Student: The target is a DUF4364 family protein from Candidatus Bathyarchaeota archaeon, possibly a single domain of it: MKNLNTELAKVILHELNRQPLSRTELEKHTLQKAGTHATFESTFNHLVYGGYVEKNSPKYRAKYVMTDKGVAMLKALEESKH

The starting antibody Fv, with each chain numbered sequentially, is: VH: EVQLQESGAELMKPGASVKISCKATGYTFTNYDMEWIKQRPGHSLEWIGEIDPKDGSTYYNEKVKGKVTFTADASSNTAYMQLSSLTSEDSAVYYCARSGAGFGYWGQGTTLTVSS VL: DIELTQSPATLSVTPGDSVSLSCRASQSISDDLHWYQQKSHESPRLLIKYASSLESGIPSRFSGSGSGTDFTLSINSVETEDFGVYFCQQVKSDPLTFGGGTKLDIK

Predicted starting complex, target first:
């Protein structure tokens, strides 16, 4: 059982707010915050299984987008900083 | 709320062409591929293919190559499927569906009838 | 192409019964299988993603299980609104394919 890395989740969701990105592109764009592949994979899989992000196509190289649930989470995470 | 509105029923003669439209609202049109699915009466669902509305790239089921052409117009949030050289085998309900992990949103279906 | 074989073709039940619908793939598709419901004169409705993940808004009496080649959709205590045709779909490889469907009828 692992808690969500909320800072990394926020960065991932922020990147997807700008545009759809593949899993590989997301890892590259968040490398500094994640530090390791395992940390990225854990956080990203939580977002996918939780329904916060989803593929935009069934293709292997599909990009990911935020769901409405993901948009709401990002808004909540941004507000909680204060 | 995501909605896909397809064009109305079509009655066509063999050999003609038809263009079915699918207007999307409630989401960023260019963020998801659009899927097209055929269902003949009493038959299962048949995947026709997909279009990426961002760059217009398409992927067709080999079984329908040469029969079907997809286009998308991002300015009107509308995807199109054109069927050519119609035969009675093309009589079916045609659905558009927004892609994703699964196909969570479907148009209402367009009934195409091809008869002499 | 990956074939999906659904069985039985038709299943007649009384509301309140619990049922299981089978989908078998011609080769392993891991958990890349979805389930849809289609009622008469309606568009398909997504029920289950990735073999077992319930789609938002779908009643909890629906569940899915399986991986590889053998998959099951279960409905606990069928309701009158559940009658219709159920399709499985694989998304492992192109072309995407659907099963032939299982019709759930009132007895």
């Amino acid at each position: 059982m692992k808690n969500l890395n909320t800072e990394l989740a926020k960065v991932i969701l922020h990147e997807l707010n700008r545009q759809p990105l593949s899993r590989t592109e997301l890892e590259k764009h968040t490398l500094q915050k994640a530090g390791t592949h395992a940390t990225f994979e854990s956080t990203f899989n939580h977002l996918v299984y939780g329904g916060y992000v989803e593929k935009n196509s069934p293709k292997y190289r599909a990009k990911y987008v935020m769901t409405d649930k993901g948009v709401a989470m990002l808004k909540a995470l941004e507000e909680s900083k204060h | 709320e995501v909605q896909l509105q397809e064009s109305g029923a079509e009655l066509m003669k063999p050999g003609a062409s038809v263009k079915i439209s699918c207007k999307a609202t409630g989401y960023t049109f260019t963020n998801y591929d659009m899927e097209w699915i055929k269902q003949r009466p009493g038959h299962s669902l048949e995947w026709i293919g997909e279009i990426d509305p961002k760059d217009g790239s398409t992927y067709y089921n080999e079984k329908v190559k040469g029969k079907v052409t997809f286009t998308a117009d991002a300015s009107s949030n509308t995807a199109y499927m054109q069927l050519s050289s119609l035969t009675s085998e093309d009589s079916a309900v045609y659905y558009c569906a927004r892609s994703g992990a699964g196909f969570g949103y479907w148009g209402q279906g367009t009934t195409l009838t091809v008869s002499s | 192409d990956i074939e999906l074989t659904q069985s039985p073709a038709t299943l007649s039940v009384t509301p309140g019964d619990s049922v299981s619908l089978s989908c078998r793939a011609s080769q392993s598709i891991s958990d890349d299988l979805h389930w849809y419901q289609q009622k008469s004169h309606e568009s398909p409705r997504l029920l289950i993603k990735y073999a077992s993940s319930l789609e938002s808004g779908i009643p909890s009496r629906f569940s899915g299980s399986g991986s590889g080649t053998d998959f099951t959709l279960s409905i606990n205590s069928v309701e009158t609104e559940d009658f219709g045709v159920y399709f499985c779909q694989q998304v492992k490889s192109d072309p995407l394919t659907f099963g032939g469907g299982t019709k759930l009828d009132i007895k």

All structures and binding outcomes here are computed predictions, not laboratory measurements.

The first design is VH Glu35His/Ser99Asn with VL Lys92Leu. VH Glu35 grazes target Pro58, VH Ser99 brushes target Asn56, Ser57 and Pro58, and VL Lys92 has no consistent contact. What happens?

Tutor: Computed binding goes down sharply, and the antibody has no reliable placement. Histidine and asparagine may fit poorly against the target's Pro58 loop, but the mutations cannot be judged separately. The starting Fv remains the baseline.

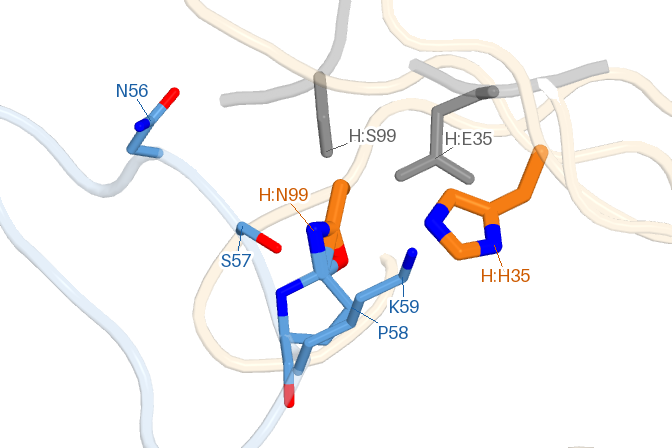
VH Glu35His/Ser99Asn near target Asn56 to Lys59, with old side chains gray, new ones orange and target residues blue. Each close-up shows one of several predicted models, with close polar atoms joined by dashes; a bond that most other predictions lack is treated as absent in the text.

Student: What about VH Ser57Asp/Ala101Leu with VL Lys92Ile? Only VH Ala101 reaches the target, lightly, at Lys55.

Tutor: The modelled interface deteriorates badly, leaving no dependable binding geometry. Leucine may be too bulky beside target Lys55, though either other mutation could contribute.

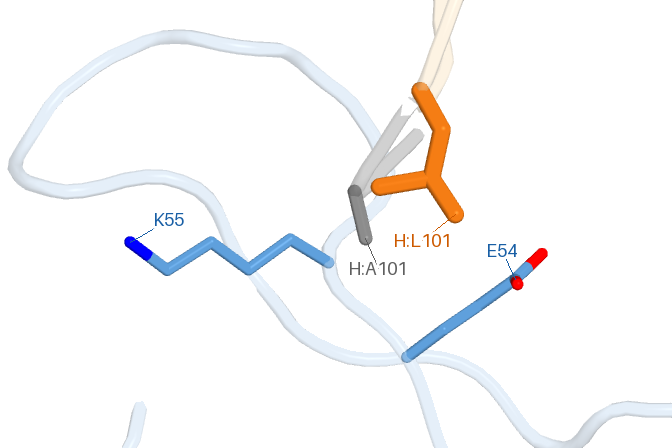
VH Ala101Leu beside target Glu54 and Lys55.

Student: VH Tyr32 hydrogen-bonds to target Glu54 and rests against Glu54, Asn56 and Val65. How does VH Tyr32Leu fare?

Tutor: It is predicted to bind more weakly, with no well-defined complex. Leucine is hydrophobic but lacks both the hydroxyl and the flat ring, so it probably covers this patch of the target's strands less well.

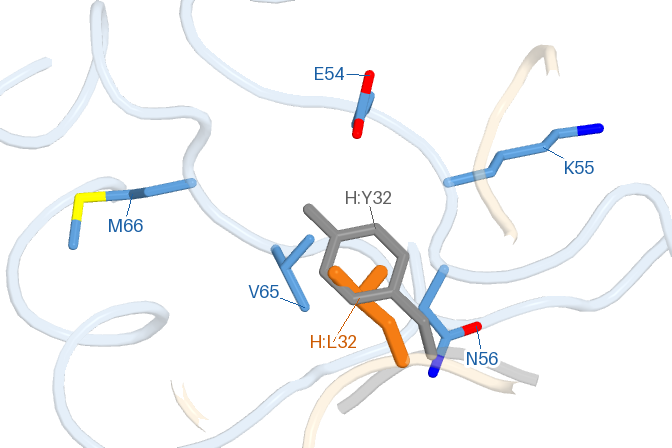
VH Tyr32Leu with target Glu54, Asn56 and Val65.

Student: VH Asp33 forms a salt bridge with target Lys59. What does VH Asp33Asn do?

Tutor: The modelled interaction gets much stronger, and this becomes the baseline. The salt bridge disappears, but VH Asn33 lies against target Ser57 and makes a backbone-to-backbone hydrogen bond with target Asn56. The two side chains are similar in size, so removing the charge plausibly lets the main chain settle against the target loop.

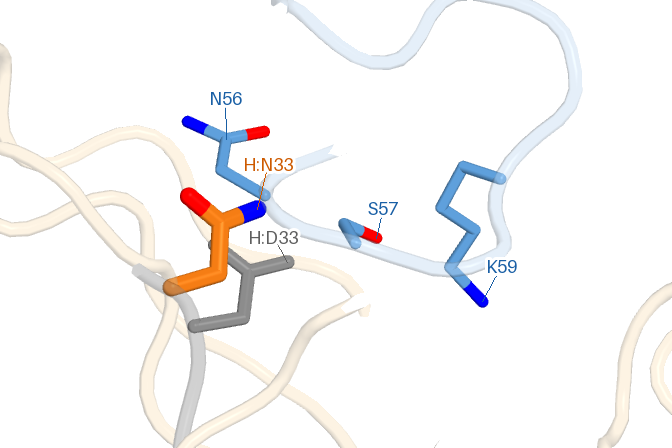
VH Asp33Asn beside target Asn56, Ser57 and Lys59.

Student: Next is VH Asn31Asp/Gly100Gln with VL Leu96Val. VH Asn31 sits against target Pro20 and Val65, with a backbone hydrogen bond to Asn56. VH Gly100 skims target Lys55 to Pro58, and VL Leu96 just reaches that proline.

Tutor: Computed binding goes far down, and no trustworthy pose emerges. A charge beside nonpolar Pro20 and Val65 could be costly, as could a long side chain where glycine passes the target loop.

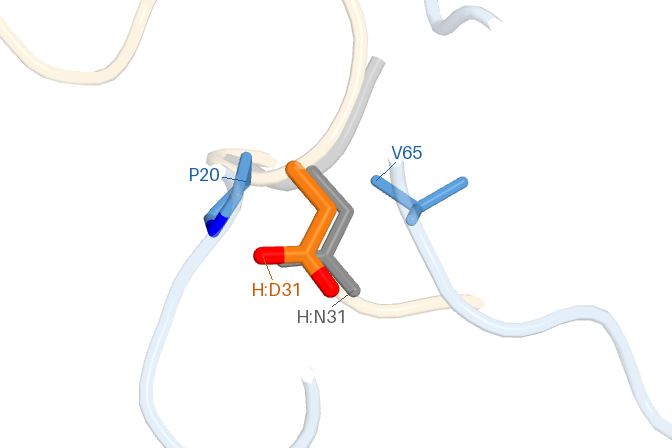
VH Asn31Asp near target Pro20 and Val65, with the variant laid onto the earlier design's pose.

Student: And VH Asp52Glu? The aspartate makes only glancing contact with target Lys63.

Tutor: The modelled interaction gets weaker. Glutamate keeps the charge but has no lasting contact with the target. Its extra length may misplace the carboxylate, although so faint a contact explains little.

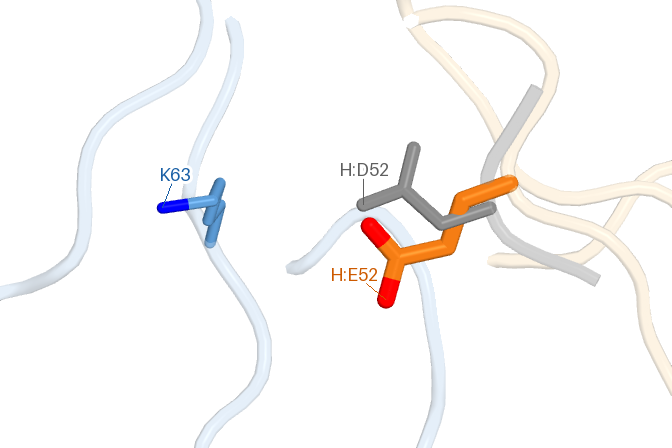
VH Asp52Glu near target Lys63.

Student: Consider VH Tyr32Lys with VL Tyr50Ala/Leu96Val. VH Tyr32 covers target Glu54, Asn56 and Val65, while the VL residues brush target Lys55 and Pro58, respectively.

Tutor: This design is predicted to bind far more weakly and cannot be placed reliably. Lysine could in principle pair with target Glu54, but losing the ring may matter more, as the leucine suggests. The smaller VL side chains may also hurt.

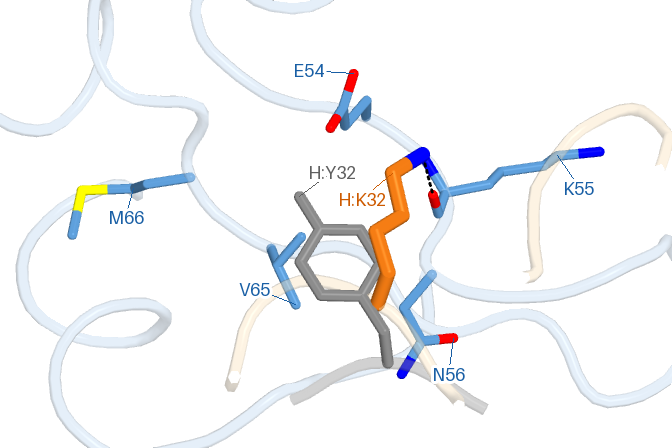
VH Tyr32Lys with target Glu54, Asn56 and Val65.

Student: What comes of VH Ser99Pro, in CDR-H3, where serine lightly touches target Asn56, Ser57 and Pro58?

Tutor: Computed binding is essentially unchanged, so the baseline keeps serine. Proline fits more closely against all three. VH Tyr59 also meets target Lys59, VL Leu96 meets target Pro58, and VH Ala101 gains a backbone hydrogen bond to target Glu54. The contacts do not explain why these additions bring no net benefit.

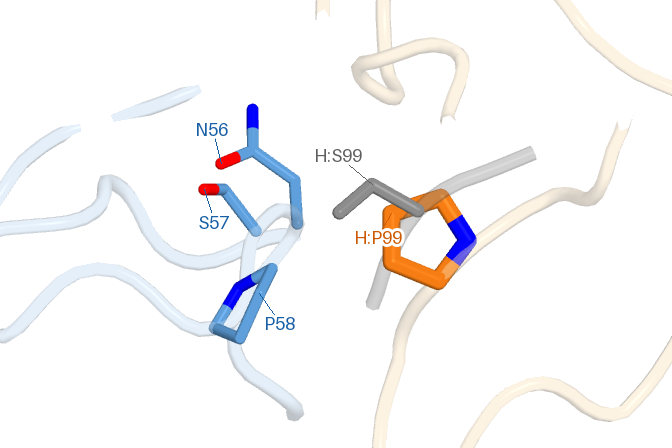
VH Ser99Pro beside target Asn56, Ser57 and Pro58.

Student: How about VH Tyr32Thr/Asn33Tyr/Asp52Val? These replace the ring over target Glu54, Asn56 and Val65, the asparagine at target Asn56 and Ser57, and the aspartate near target Lys63.

Tutor: The modelled interface deteriorates severely, with no credible arrangement of the partners. Threonine probably covers too little at VH 32, and tyrosine may crowd VH 33, but their effects are mixed with the loss of the aspartate.

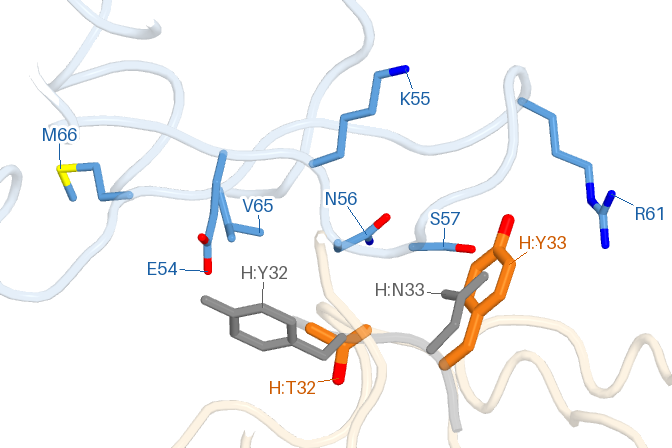
VH Tyr32Thr/Asn33Tyr with target Glu54 to Ser57, Arg61 and Val65.

Student: Then comes VH Tyr32Trp/Tyr59Asp. VH Tyr32 lies on that same patch and hydrogen-bonds to target Glu54, while VH Tyr59 grazes target Lys59.

Tutor: Computed binding goes up, and both mutations enter the baseline. Tryptophan loses the hydrogen bond but still covers target Glu54, Asn56 and Val65, and VH Asp59 forms a salt bridge with target Lys59. VH Ala101 now rests on target Glu54, with backbone hydrogen bonds to it and to Lys55. A broad ring and a complementary charge both seem suitable, though neither can take the credit alone.

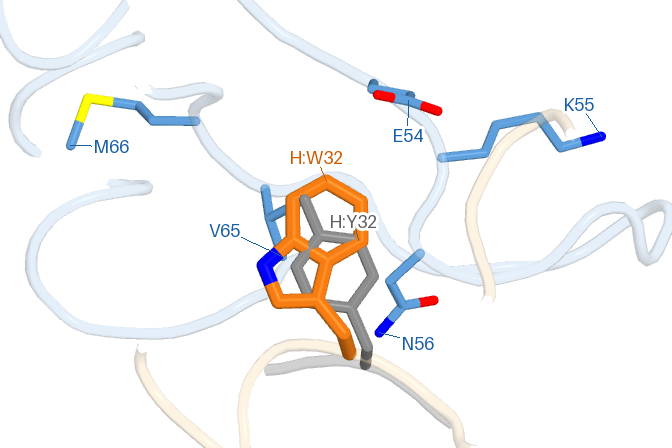
VH Tyr32Trp with target Glu54, Asn56 and Val65.

Student: What of VH Asn31Ser/Gly100Thr? VH Asn31 contacts target Pro20, Val65 and Asn56, and VH Gly100 skims target Glu54 to Pro58.

Tutor: The modelled interaction gets much weaker. Serine keeps the backbone hydrogen bond to target Asn56 but loses Pro20 and Val65. Threonine presses on target Glu54, while VH Ala101 loses its hold on Glu54 and Lys55. Serine may be too small, and threonine may displace the neighbouring CDR-H3 backbone.

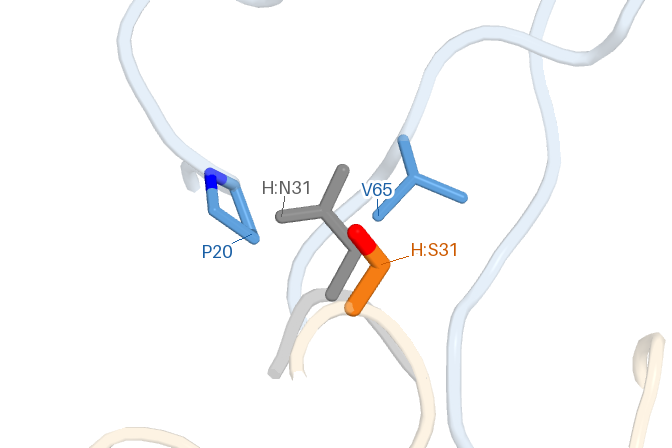
VH Asn31Ser near target Pro20 and Val65.

Student: Next is VH Asn31Leu/Asn33His/Lys54Ser. VH Asn31 has those same contacts, VH Asn33 meets target Asn56 and Ser57, and VH Lys54 brushes target Gln19 and Pro20.

Tutor: It is predicted to bind more tightly and becomes the baseline. Leucine and histidine preserve their predecessors' contacts, including the backbone hydrogen bonds to target Asn56, while serine has no steady partner. Leucine plausibly suits nonpolar Pro20 and Val65 on the target better than an amide does, but the contacts do not reveal which mutation helps.

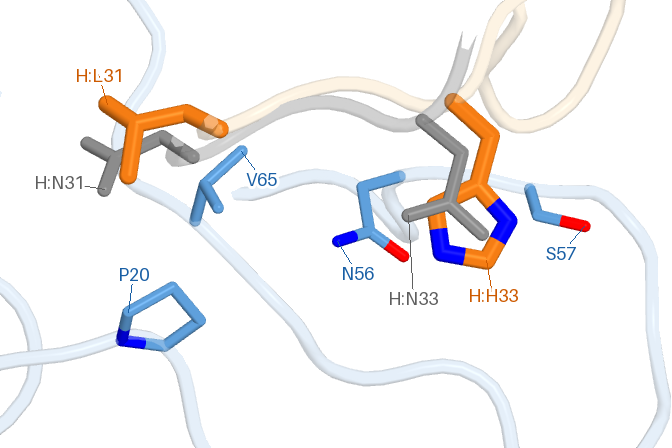
VH Asn31Leu/Asn33His with target Pro20, Asn56, Ser57 and Val65.

Student: And VH Leu31Asp/Ser99Val with VL Asp94Ala? VH Leu31 covers target Pro20 and Val65, and VH Ser99 skims target Asn56 to Pro58. In this baseline, VL Asp94 forms a salt bridge with target Lys59.

Tutor: Computed binding goes down steeply. Valine lies against target Ser57 and Pro58, but VH Asp31 loses target Val65 and the VL salt bridge is gone. VH Asp59 gains contact with target Lys59, while VH Trp47, Ala101 and Phe103 lose interactions with target Lys59, Lys55 and Pro58, respectively. Adding charge at a nonpolar patch and removing it beside a lysine are both likely costs.

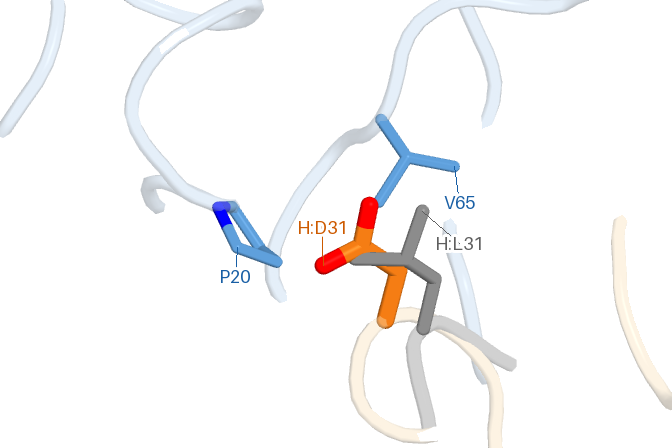
VH Leu31Asp near target Pro20 and Val65.

Student: VH Glu50 hydrogen-bonds to target Ser57 and lies along Lys59. What happens with VH Glu50Gln/Ser99Tyr, which also replaces the serine skimming that loop?

Tutor: The modelled interface deteriorates greatly. Glutamine stays against target Lys59 but loses the hydrogen bond. Tyrosine contacts target Lys55, Ser57 and Pro58, and other residues close in on Pro58 and Lys59, yet VH Ala101 loses its backbone hydrogen bonds. The ring may wedge CDR-H3 out of position, with the added contact failing to repay the lost bonds.

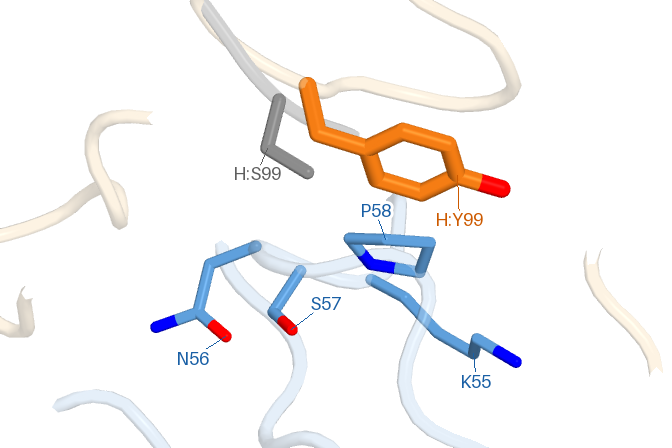
VH Ser99Tyr beside target Lys55 to Pro58.

Student: How does VH Leu31Val/Glu50Gly/Phe103Asn fare? The leucine covers target Pro20 and Val65, the glutamate meets target Ser57 and Lys59, and the phenylalanine rests on target Pro58.

Tutor: It is predicted to bind much more weakly, and its position on the target is uncertain. All three side chains shrink, which probably removes support at several places at once.

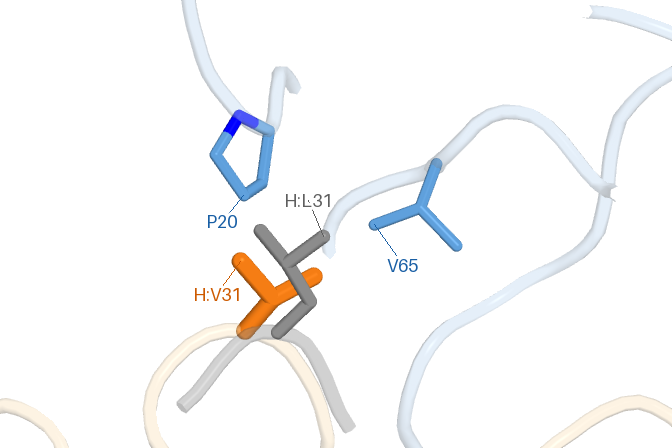
VH Leu31Val near target Pro20 and Val65.

Student: What about VH Leu31Val/Phe103Leu? It changes the same residues at target Pro20, Val65 and Pro58, leaving VH Glu50 in place.

Tutor: Here too, computed binding goes far down. Valine keeps target Val65 and the backbone hydrogen bond to Asn56 but misses Pro20, and VH Leu103 makes no stable contact. Both replacements are hydrophobic, so reach and shape appear to matter at one or both positions.

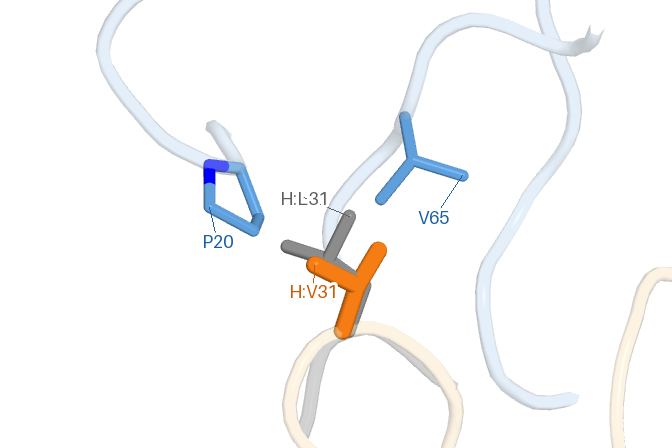
VH Leu31Val alongside target Pro20 and Val65.

Student: Consider VH His33Asn/Ala101Val with VL Ile29Val. VH His33 meets target Asn56 and Ser57, VH Ala101 has backbone hydrogen bonds to target Glu54 and Lys55, and VL Ile29 has no regular contact.

Tutor: The modelled interaction gets weaker. Asparagine keeps histidine's contacts, and VL Val29 stays off the interface. VH Val101 holds target Glu54 but loses the backbone bond to Lys55. Its branched side chain may keep the main chains apart, though the other mutations could share the cost.

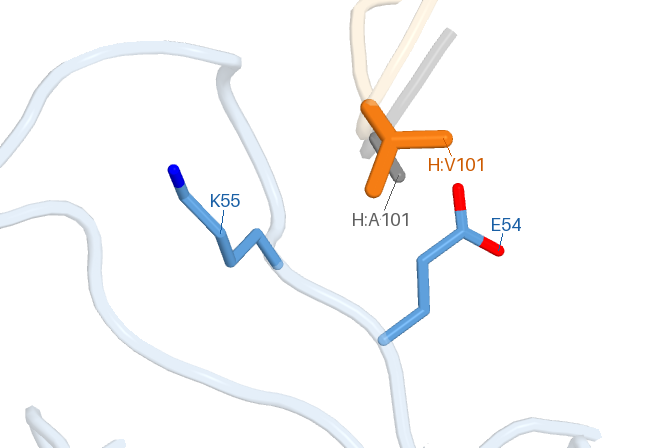
VH Ala101Val beside target Glu54 and Lys55.

Student: And VH Glu50Gly/Asp59Leu? The glutamate contacts target Ser57 and Lys59, and the aspartate forms a salt bridge with that lysine.

Tutor: Computed binding goes down. The antibody adopts a different pose, with VH Leu59 against target Tyr60 and VH Gly50 just grazing it. Removing both acids probably loosens the hold on target Lys59 that helps orient the antibody.

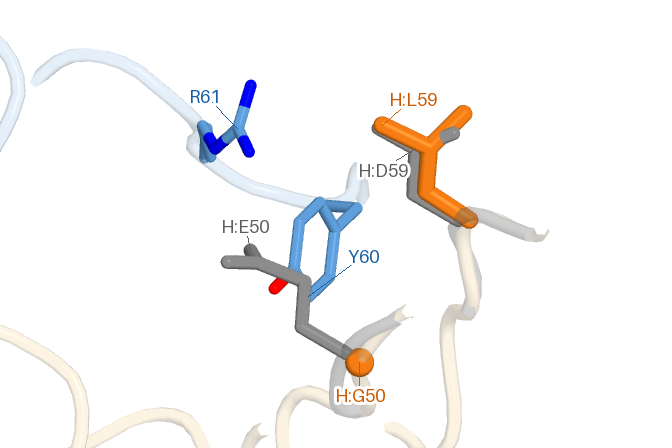
VH Glu50Gly/Asp59Leu near target Tyr60 and Arg61, with the old binder laid onto the new pose.

Student: Which design comes out best overall?

Tutor: The one carrying VH Asn31Leu/Tyr32Trp/Asp33His/Lys54Ser/Tyr59Asp, with VL unchanged. It is predicted to bind far more tightly than the starting Fv, and its sequence is: VH: EVQLQESGAELMKPGASVKISCKATGYTFTLWHMEWIKQRPGHSLEWIGEIDPSDGSTDYNEKVKGKVTFTADASSNTAYMQLSSLTSEDSAVYYCARSGAGFGYWGQGTTLTVSS VL: DIELTQSPATLSVTPGDSVSLSCRASQSISDDLHWYQQKSHESPRLLIKYASSLESGIPSRFSGSGSGTDFTLSINSVETEDFGVYFCQQVKSDPLTFGGGTKLDIK

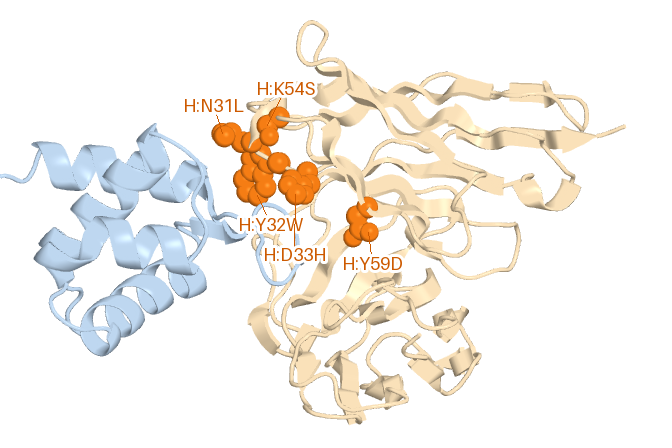
The whole final complex, with the target pale blue, the binder pale orange and side chains that differ from the start as orange spheres.

Student: What does this target want from a binder?

Tutor: The predictions favor a CDR-H1 with leucine at VH 31 spanning target Pro20 and Val65, and an aromatic ring at VH 32 over target Glu54, Asn56 and Val65. At VH 33 they favor histidine or asparagine, with the backbone bonded to target Asn56. Replacing aspartate with asparagine there is the only gain traced to a single mutation.

In CDR-H3 they favor glycine at VH 100 and alanine at VH 101, apparently letting the backbone reach target Glu54 and Lys55. VH Phe103 and VL Val91 give target Pro58 nonpolar partners. Target Lys59 is met by VH Trp47 and the acids VH Glu50, VH Asp59 and VL Asp94, with the glutamate also bonding to target Ser57.

Although most of the evidence comes from combined mutations, the predictions argue against short or acidic side chains at VH 31, losing the rings at VH 32 and 103, adding bulk at VH 100 and 101, and stripping those acids from around target Lys59.